# Editing a nanobody against ferredoxin 1

The target is ferredoxin 1 from Pseudomonas putida: TFVVTDNCIKCKYTDCVEVCPVDCFYEGPNFLVIHPDECIDCALCEPECPAQAIFSEDEVPSGMENFIELNAELAEIWPNITERKDALPDAEEWDGKPGKIADLER

The starting nanobody, numbered sequentially along its chain, is: EVQLVESGGGLVQPGGSLTLSCAASGFTVSTYIMAWYRQAPGKKRELVAAIFIDGRTEYMDSVKGRFTISRDNAKNSVYLQMNSLRAEDTAVYYCARLGKSRKDPISWGQGTLVTVSS

The two are predicted to dock like this:
């Protein structure tokens, strides 16, 4: 599966949603997650993320492994997103800032 | 039965060009997202190019401007035109039909070898 990690938080660009053939993205107020059981490992979403926040589960950066379980958990409770939306208003300001998991909105 | 048969691989000099073909049977290419992947020795398989149902295309950054994916619905085939080839493009290239669900996962061809060498 693929995993949405820290840099998506407060950015939520959603470019990745448009290219997913199985619509396995789920959205919260300031973050996106991928449902690990629905993902087919096509890799289309990875290059499309402007925040470079999406990784294969085997390639998740050191220190971000907690996002693997977080994606699985939130994909069960957040609504499905199937169409691209505007990024959050301050996405460019927050893009590239570390440790944004403290800012995650459920 | 879904089948994808790649052809057109071979040995080519740096800067050269090659056209890969993918003949599909058992399904209609225009109803799925079709893609080319490649795998170099000792490396994981990576997405190279994709063509969407509506005809939109996507490419990995390192091949943008050099490779072109296309399809011919009358021949039920997908192509990869590779120009300005480099040594790092050496790999086995796979045609793939992207799935529509976990019940319909990615279908792969057998692959065709492309070697870029002096």
């Amino acid at each position: 599966t693929f995993v949405v990690t820290d840099n998506c938080i407060k950015c939520k660009y959603t470019d990745c949603v448009e290219v997913c053939p199985v619509d396995c993205f789920y959205e919260g107020p300031n973050f996106l997650v991928i449902h690990p059981d629905e993902c087919i490992d096509c890799a289309l979403c990875e290059p499309e993320c402007p925040a470079q926040a999406i990784f294969s589960e085997d390639e998740v950066p050191s220190g971000m492994e907690n996002f693997i379980e977080l994606n699985a958990e939130l994909a069960e409770i957040w609504p499905n997103i199937t169409e691209r939306k505007d990024a959050l208003p301050d996405a460019e300001e927050w893009d590239g800032k570390p440790g944004k998991i403290a800012d995650l909105e459920r | 039965e879904v089948q994808l048969v790649e052809s057109g691989g071979g040995l080519v000099q740096p800067g050269g060009s090659l056209t890969l073909s993918c003949a599909a049977s058992g399904f209609t290419v225009s109803t799925y997202i079709m893609a080319w992947y490649r795998q170099a020795p000792g490396k994981k398989r990576e997405l190279v190019a994709a063509i969407f149902i509506d005809g939109r295309t996507e490419y990995m950054d390192s091949v943008k401007g050099r490779f072109t994916i296309s399809r011919d619905n009358a021949k039920n085939s997908v192509y990869l035109q590779m120009n300005s080839l480099r040594a790092e493009d050496t790999a086995v290239y796979y045609c793939a039909r992207l799935g529509k669900s976990r019940k319909d996962p990615i279908s792969w061809g057998q692959g065709t070898l492309v070697t870029v060498s002096s």

However plausible they look, the structures and binding effects here are all computed predictions, not measurements.

1. The variant with glutamine in place of Arg102 is expected to bind more weakly than the starting design. In the binder's CDR3 loop, the arginine rests against target Asp37 and Glu38 and hydrogen-bonds to the Asp37 backbone. Glutamine keeps these contacts and adds a bond to the backbone of target Cys39, while binder Ile106 loses touch with target Cys42. Giving up a positive charge beside acidic residues may be the cost. The starting design remains the running best.

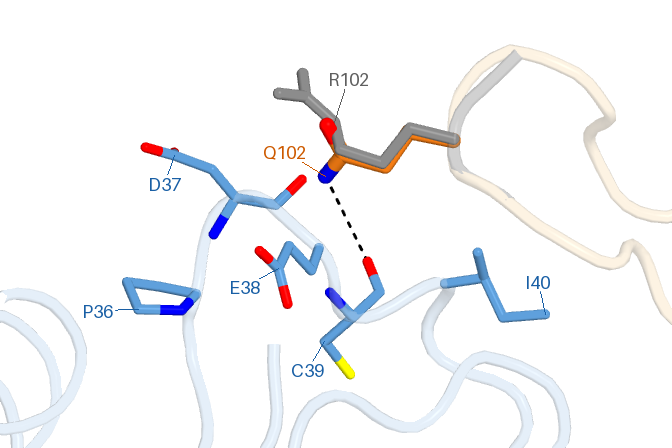
Glutamine (orange) in place of Arg102 (gray), with target residues Pro36 through Ile40 in blue. Here and below, any dashes link polar atoms that lie close in one sampled model; only those that persist from model to model count as bonds in the text.

2. With asparagine in place of Arg56, methionine in place of Lys100 and tyrosine in place of Ser101, the nanobody is predicted to bind far more weakly. Binder Arg56, in CDR2, forms a salt bridge with target Glu18, while the CDR3 residues Lys100 and Ser101 only graze the area around target Val22. The variant has no reliable modelled position on the target, so its contacts cannot explain the drop. The edits are set aside.

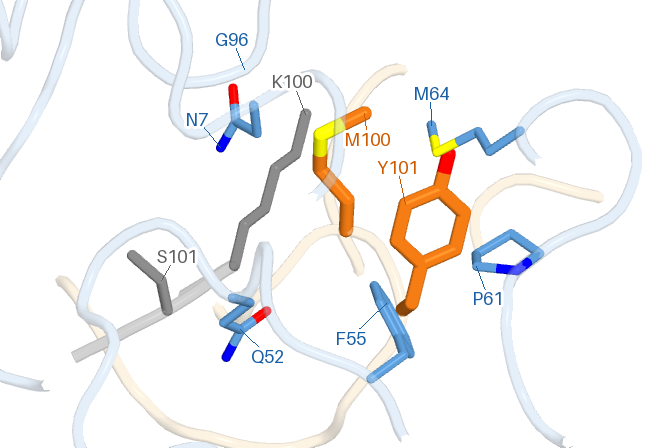
Tyrosine in place of Ser101 and methionine in place of Lys100, with the old binder overlaid on the new pose near target Gln52, Phe55 and Met64.

3. Leucine in place of Glu58 slightly enhances predicted affinity. This CDR2 glutamate sits close to target Glu48, pairing like charges. Leucine instead lies against target Pro47 and Glu48, and binder Met60 also reaches Pro47. Trading repulsion for nonpolar contact probably helps, even though binder Arg56 loses its salt bridge and Arg102 leaves target Glu38. This variant becomes the running best.

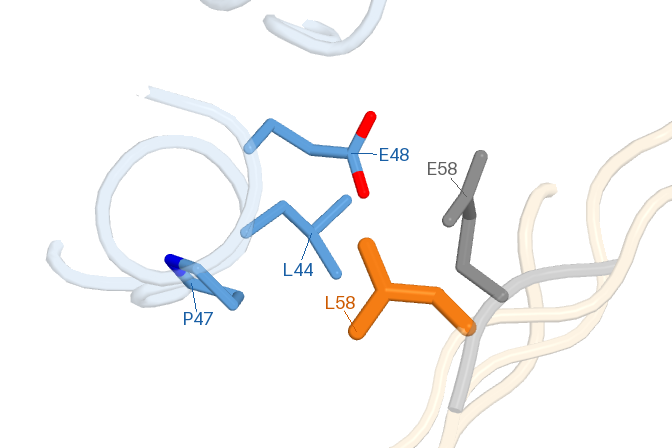
Leucine in place of Glu58, beside target Leu44, Pro47 and Glu48.

4. If isoleucine goes in place of Gly99, isoleucine in place of Ser101 and histidine in place of Arg102, the running best is expected to remain much the better binder. Gly99 and Ser101 are small CDR3 residues that skim target Val22 and Ile40, and Arg102 bonds to the backbone of target Asp37. Extra bulk or lost charge could be responsible, but no dependable arrangement of the complex emerges to tell which. None of these edits is kept.

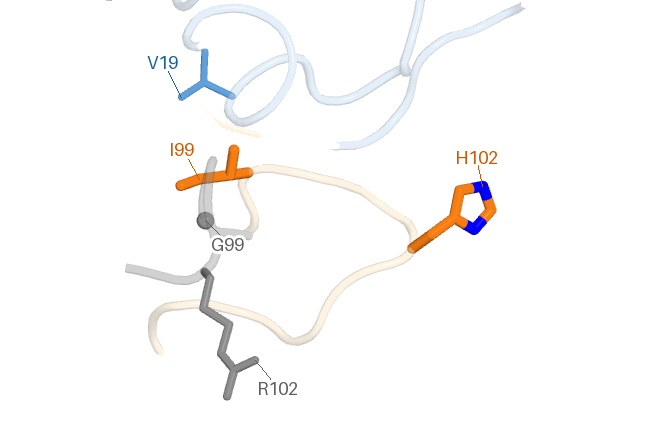
Isoleucine in place of Gly99 and histidine in place of Arg102, with the old binder overlaid on the new pose and target Val19 drawn.

5. With isoleucine in place of Leu98, threonine in place of Lys100 and lysine in place of Arg102, the modelled interface becomes stronger. Binder Ile98 keeps leucine's contacts with target Cys42 and Leu44 and adds Pro21, while Thr100 stays peripheral. Binder Lys102 lies against target Glu38 and bonds to the backbone of Cys39 instead of Asp37. The salt bridge from binder Arg56 to target Glu18 also returns. Isoleucine's branching may suit the nonpolar patch, but no single edit can take the credit. All three carry forward.

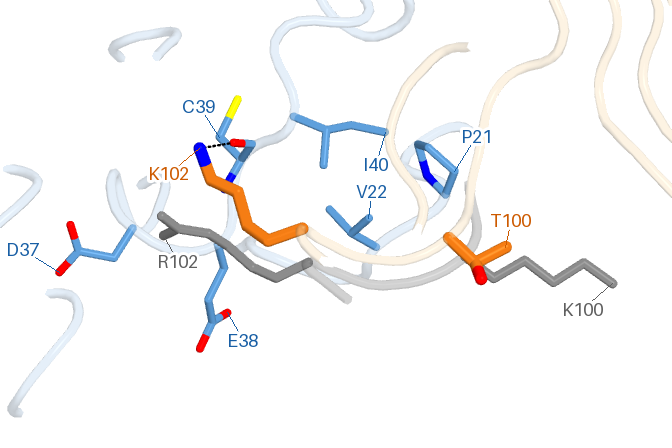
Lysine in place of Arg102 and threonine in place of Lys100, near target Pro21, Val22 and Asp37 through Ile40.

6. The variant with arginine back in place of Lys102 will probably bind more weakly than the running best, according to the prediction. Arginine keeps the contacts with target Glu38 and Cys39, adds bonds to the backbones of Pro36 and Asp37, and leans on Asp37 too. These richer contacts do not explain the result. Lysine stays, and the comparison tentatively suggests that it contributes to the previous gain.

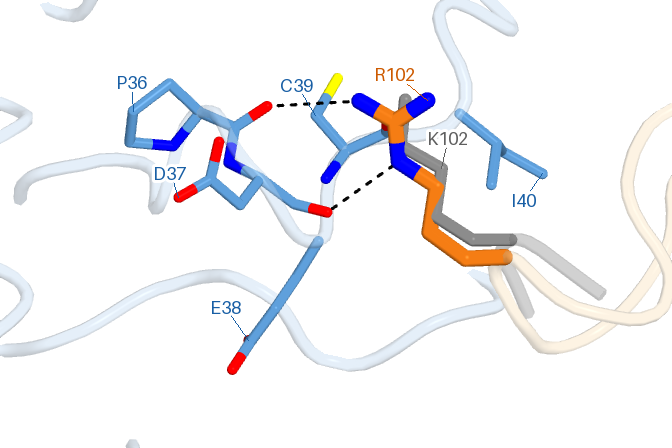
Arginine in place of Lys102, alongside target Pro36 through Ile40.

7. With tyrosine in place of Leu58, the nanobody is predicted to bind more weakly. Leucine touches target Leu44, Pro47 and Glu48, whereas tyrosine holds only Pro47. Binder Met60 also loses target Pro47, binder Lys102 loses target Glu38, and binder Arg56 gives up its salt bridge. A large, flat ring may fit this helical surface less well than a compact branched chain. Leucine is retained.

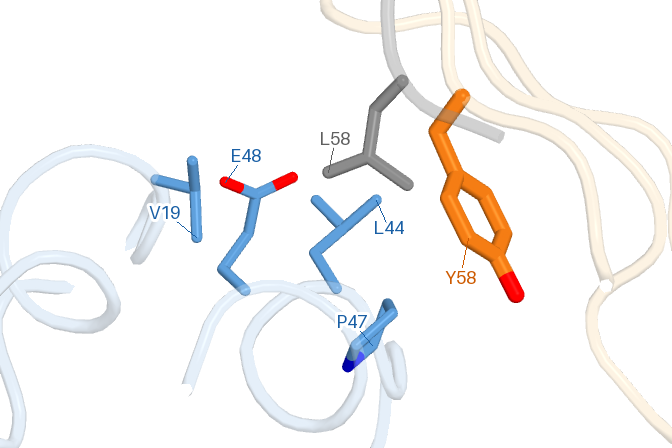
Tyrosine in place of Leu58, with target Val19, Leu44, Pro47 and Glu48.

8. Methionine in place of Ile106 reduces computed affinity. The CDR3 isoleucine rests on target Cys42, but methionine reaches target Ile40 instead. Binder Ile98 loses target Leu44, binder Lys102 shifts its backbone bond from target Cys39 to Asp37, and binder Arg56 switches from target Glu18 to Glu48. The longer, more flexible side chain seems to unsettle the fit around Cys42, and the edit is dropped.

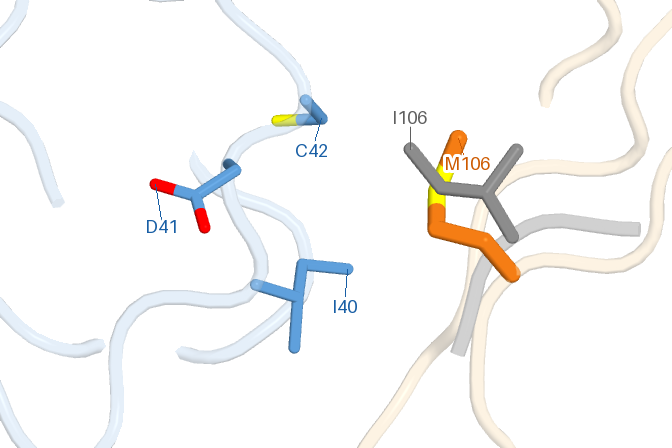
Methionine in place of Ile106, next to target Ile40, Asp41 and Cys42.

9. If tryptophan goes in place of Ile33, methionine in place of Phe52 and lysine in place of Thr100, the running best is predicted to be the better binder by a wide margin. Ile33 in CDR1 and Phe52 in CDR2 both cover target Leu44, with Phe52 also meeting target Val19, while Thr100 lies at the margin. Tryptophan might crowd that patch, but the variant's placement is too uncertain to blame any one edit. The running best is unchanged.

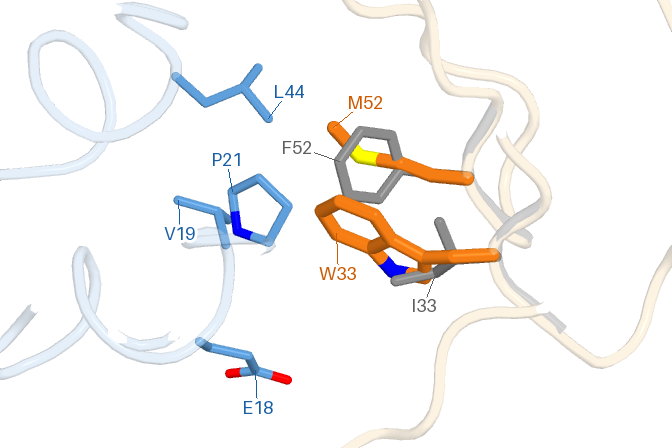
Tryptophan in place of Ile33 and methionine in place of Phe52, with the old binder overlaid on the new pose near target Glu18, Val19, Pro21 and Leu44.

10. The variant with leucine in place of Phe52 is expected to bind about on par with the running best. The phenylalanine ring spans target Val19 and Leu44, while leucine merely brushes Val19. Neighbors may compensate, as binder Leu58 moves from target Pro47 to Val19 and the binder's framework Leu47 picks up Pro47. With no clear gain, phenylalanine stays.

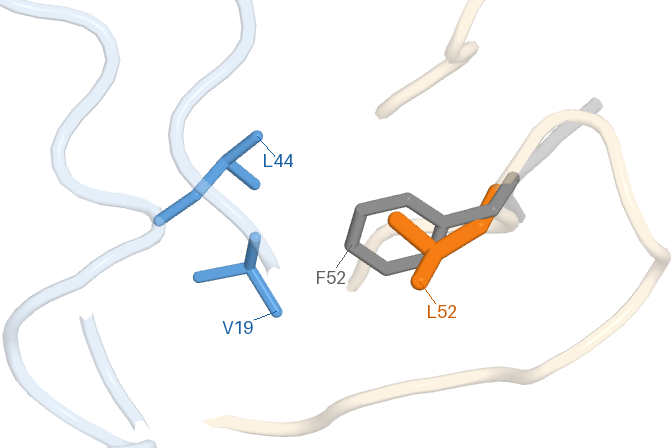
Leucine in place of Phe52, facing target Val19 and Leu44.

11. With asparagine in place of Leu58, leucine in place of Ile98 and tyrosine in place of Ser101, the nanobody is predicted to bind much more weakly. Binder Asn58 exchanges leucine's packing for a hydrogen bond to target Glu48, Leu98 gives up target Pro21, and Tyr101 hardly reaches target Val22. Binder Ile33 and Phe52 both leave target Leu44. The lost nonpolar contact plausibly outweighs gains such as a bond from binder Lys102 to target Tyr26, though the edits cannot be judged separately. All are discarded.

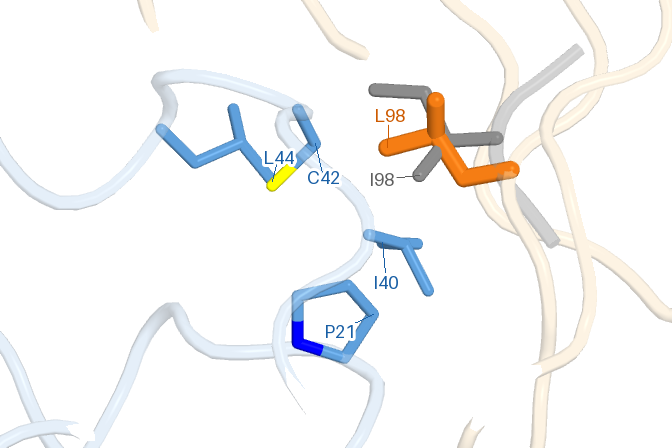
Leucine in place of Ile98, among target Pro21, Ile40, Cys42 and Leu44.

12. With glycine in place of Pro105, the modelled interface becomes slightly stronger. The CDR3 proline has no lasting contact with the target, and glycine only grazes target Ile40, while binder Lys102 loses its contact with target Glu38. The contacts offer little explanation, although a more flexible backbone might let the loop settle more comfortably. This variant becomes the running best.

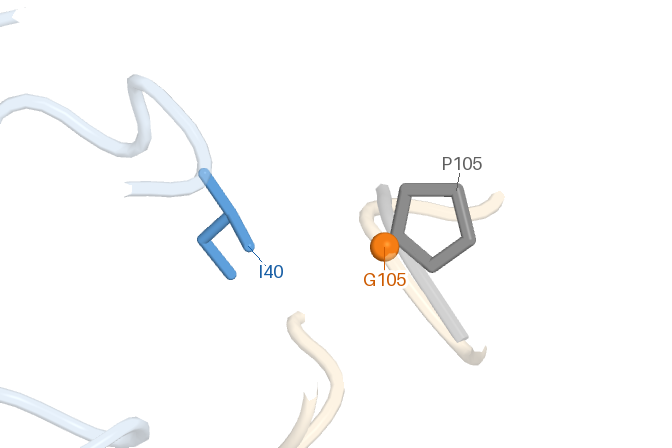
Glycine in place of Pro105, near target Ile40.

13. Arginine in place of Thr100 is roughly neutral for predicted affinity. Both side chains make only glancing contact with target Pro21 and Val22, though binder Lys102 gains a contact with target Ile40. Position 100 appears peripheral enough to tolerate a longer, charged residue without benefiting from it. Threonine stays.

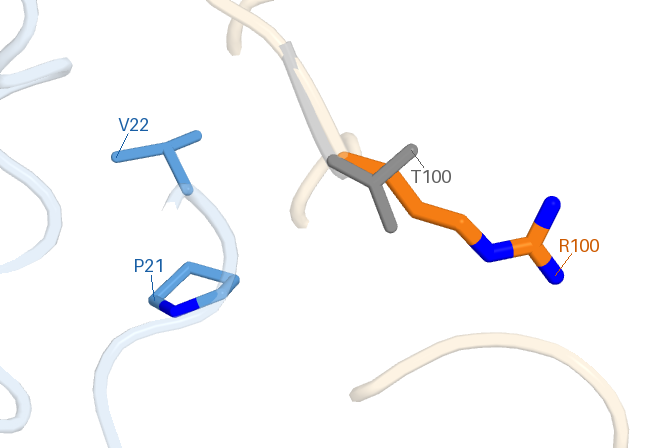
Arginine in place of Thr100, beside target Pro21 and Val22.

14. If phenylalanine goes in place of Leu58, the running best is expected to remain the better binder. Like tyrosine, phenylalanine keeps target Pro47 but loses Glu48, and binder Met60 again parts from Pro47. New CDR3 contacts with target Asp37 and Ile40 apparently do not compensate. Since phenylalanine has no hydroxyl, the ring itself is the likely problem in both variants. Leucine remains.

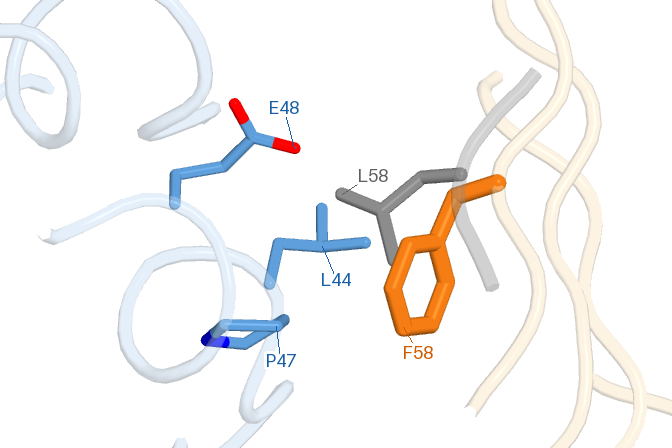
Phenylalanine in place of Leu58, with target Leu44, Pro47 and Glu48.

15. With histidine in place of Arg56, tryptophan in place of Gly99 and asparagine in place of Lys102, the computed interface becomes far weaker. Binder His56 loses arginine's light touch on target Val19, and Asn102 loses lysine's bond to the backbone of target Cys39. For all its size, Trp99 only skims target Pro21, Val22 and Ile40, as glycine does. Binder Tyr37 and Ile98 also stop packing against target Cys42. Lost positive charge and a distorted CDR3 could both contribute, and the edits are not kept.

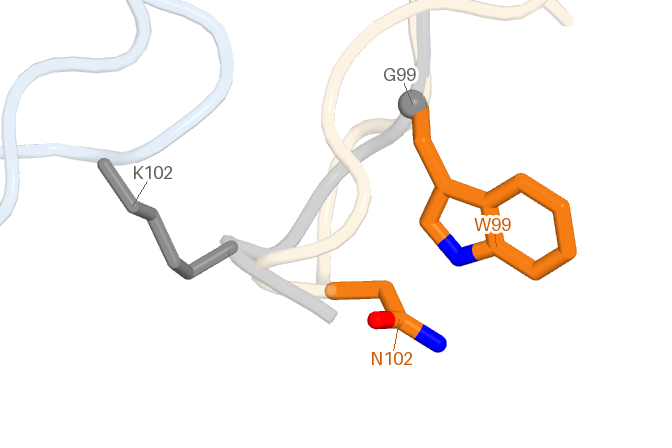
Asparagine in place of Lys102 and tryptophan in place of Gly99, with the old binder overlaid on the new pose and no target residue close enough to draw.

16. The variant with valine in place of Phe52 is predicted to bind slightly more weakly than the running best. Valine loses the ring's contacts with target Val19 and Leu44 and finds no stable replacement. Binder Leu47 again takes over target Pro47 from binder Leu58. Since leucine is tolerated at position 52, valine may simply be a little too short. Phenylalanine is kept.

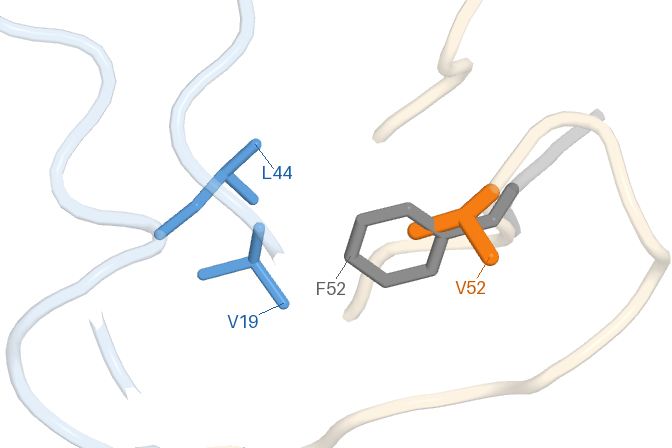
Valine in place of Phe52, opposite target Val19 and Leu44.

The overall best is variant 12, with leucine in place of Glu58, isoleucine in place of Leu98, threonine in place of Lys100, lysine in place of Arg102 and glycine in place of Pro105. It is predicted to bind far better than the starting design, with moderate confidence in the modelled interface.

Its sequence is: EVQLVESGGGLVQPGGSLTLSCAASGFTVSTYIMAWYRQAPGKKRELVAAIFIDGRTLYMDSVKGRFTISRDNAKNSVYLQMNSLRAEDTAVYYCARIGTSKKDGISWGQGTLVTVSS

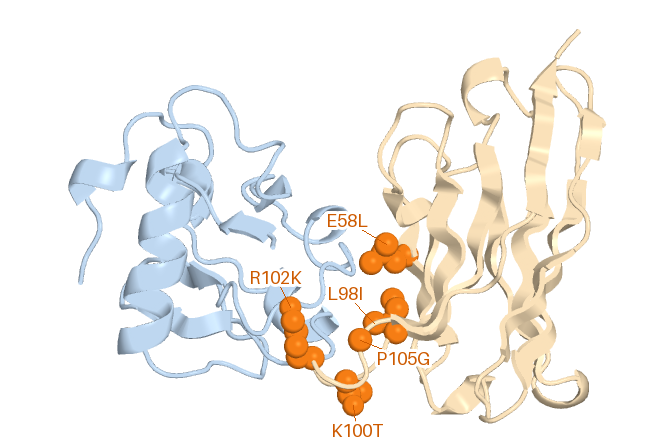
The final complex, with the target in pale blue, the binder in pale orange and side chains that differ from the start as orange spheres.

The predictions favor a binder that covers target Cys42, Leu44 and their neighbors with well-fitted nonpolar side chains. Binder Ile98, Ile106 and Tyr37 gather around Cys42, with the tyrosine also bonding to its backbone. Binder Ile33, Leu47, Phe52 and Ile98 cover Leu44. Position 106 does better with isoleucine than methionine, and position 52 accepts phenylalanine or leucine, with valine slightly behind. Opposite target Pro47 and Glu48, binder position 58 favors leucine over an acid or an aromatic ring, with Met60 alongside it.

Near the target's acidic Asp37 and Glu38, the predictions favor a positive side chain at binder position 102, probably lysine, bonded to the backbone of target Cys39. Glycine at binder position 105 helps a little, and position 100 takes threonine or arginine about equally. Bulky residues at binder positions 33, 99 and 101 are best treated with caution: every variant carrying one is predicted to bind far more weakly, although each also carries other edits.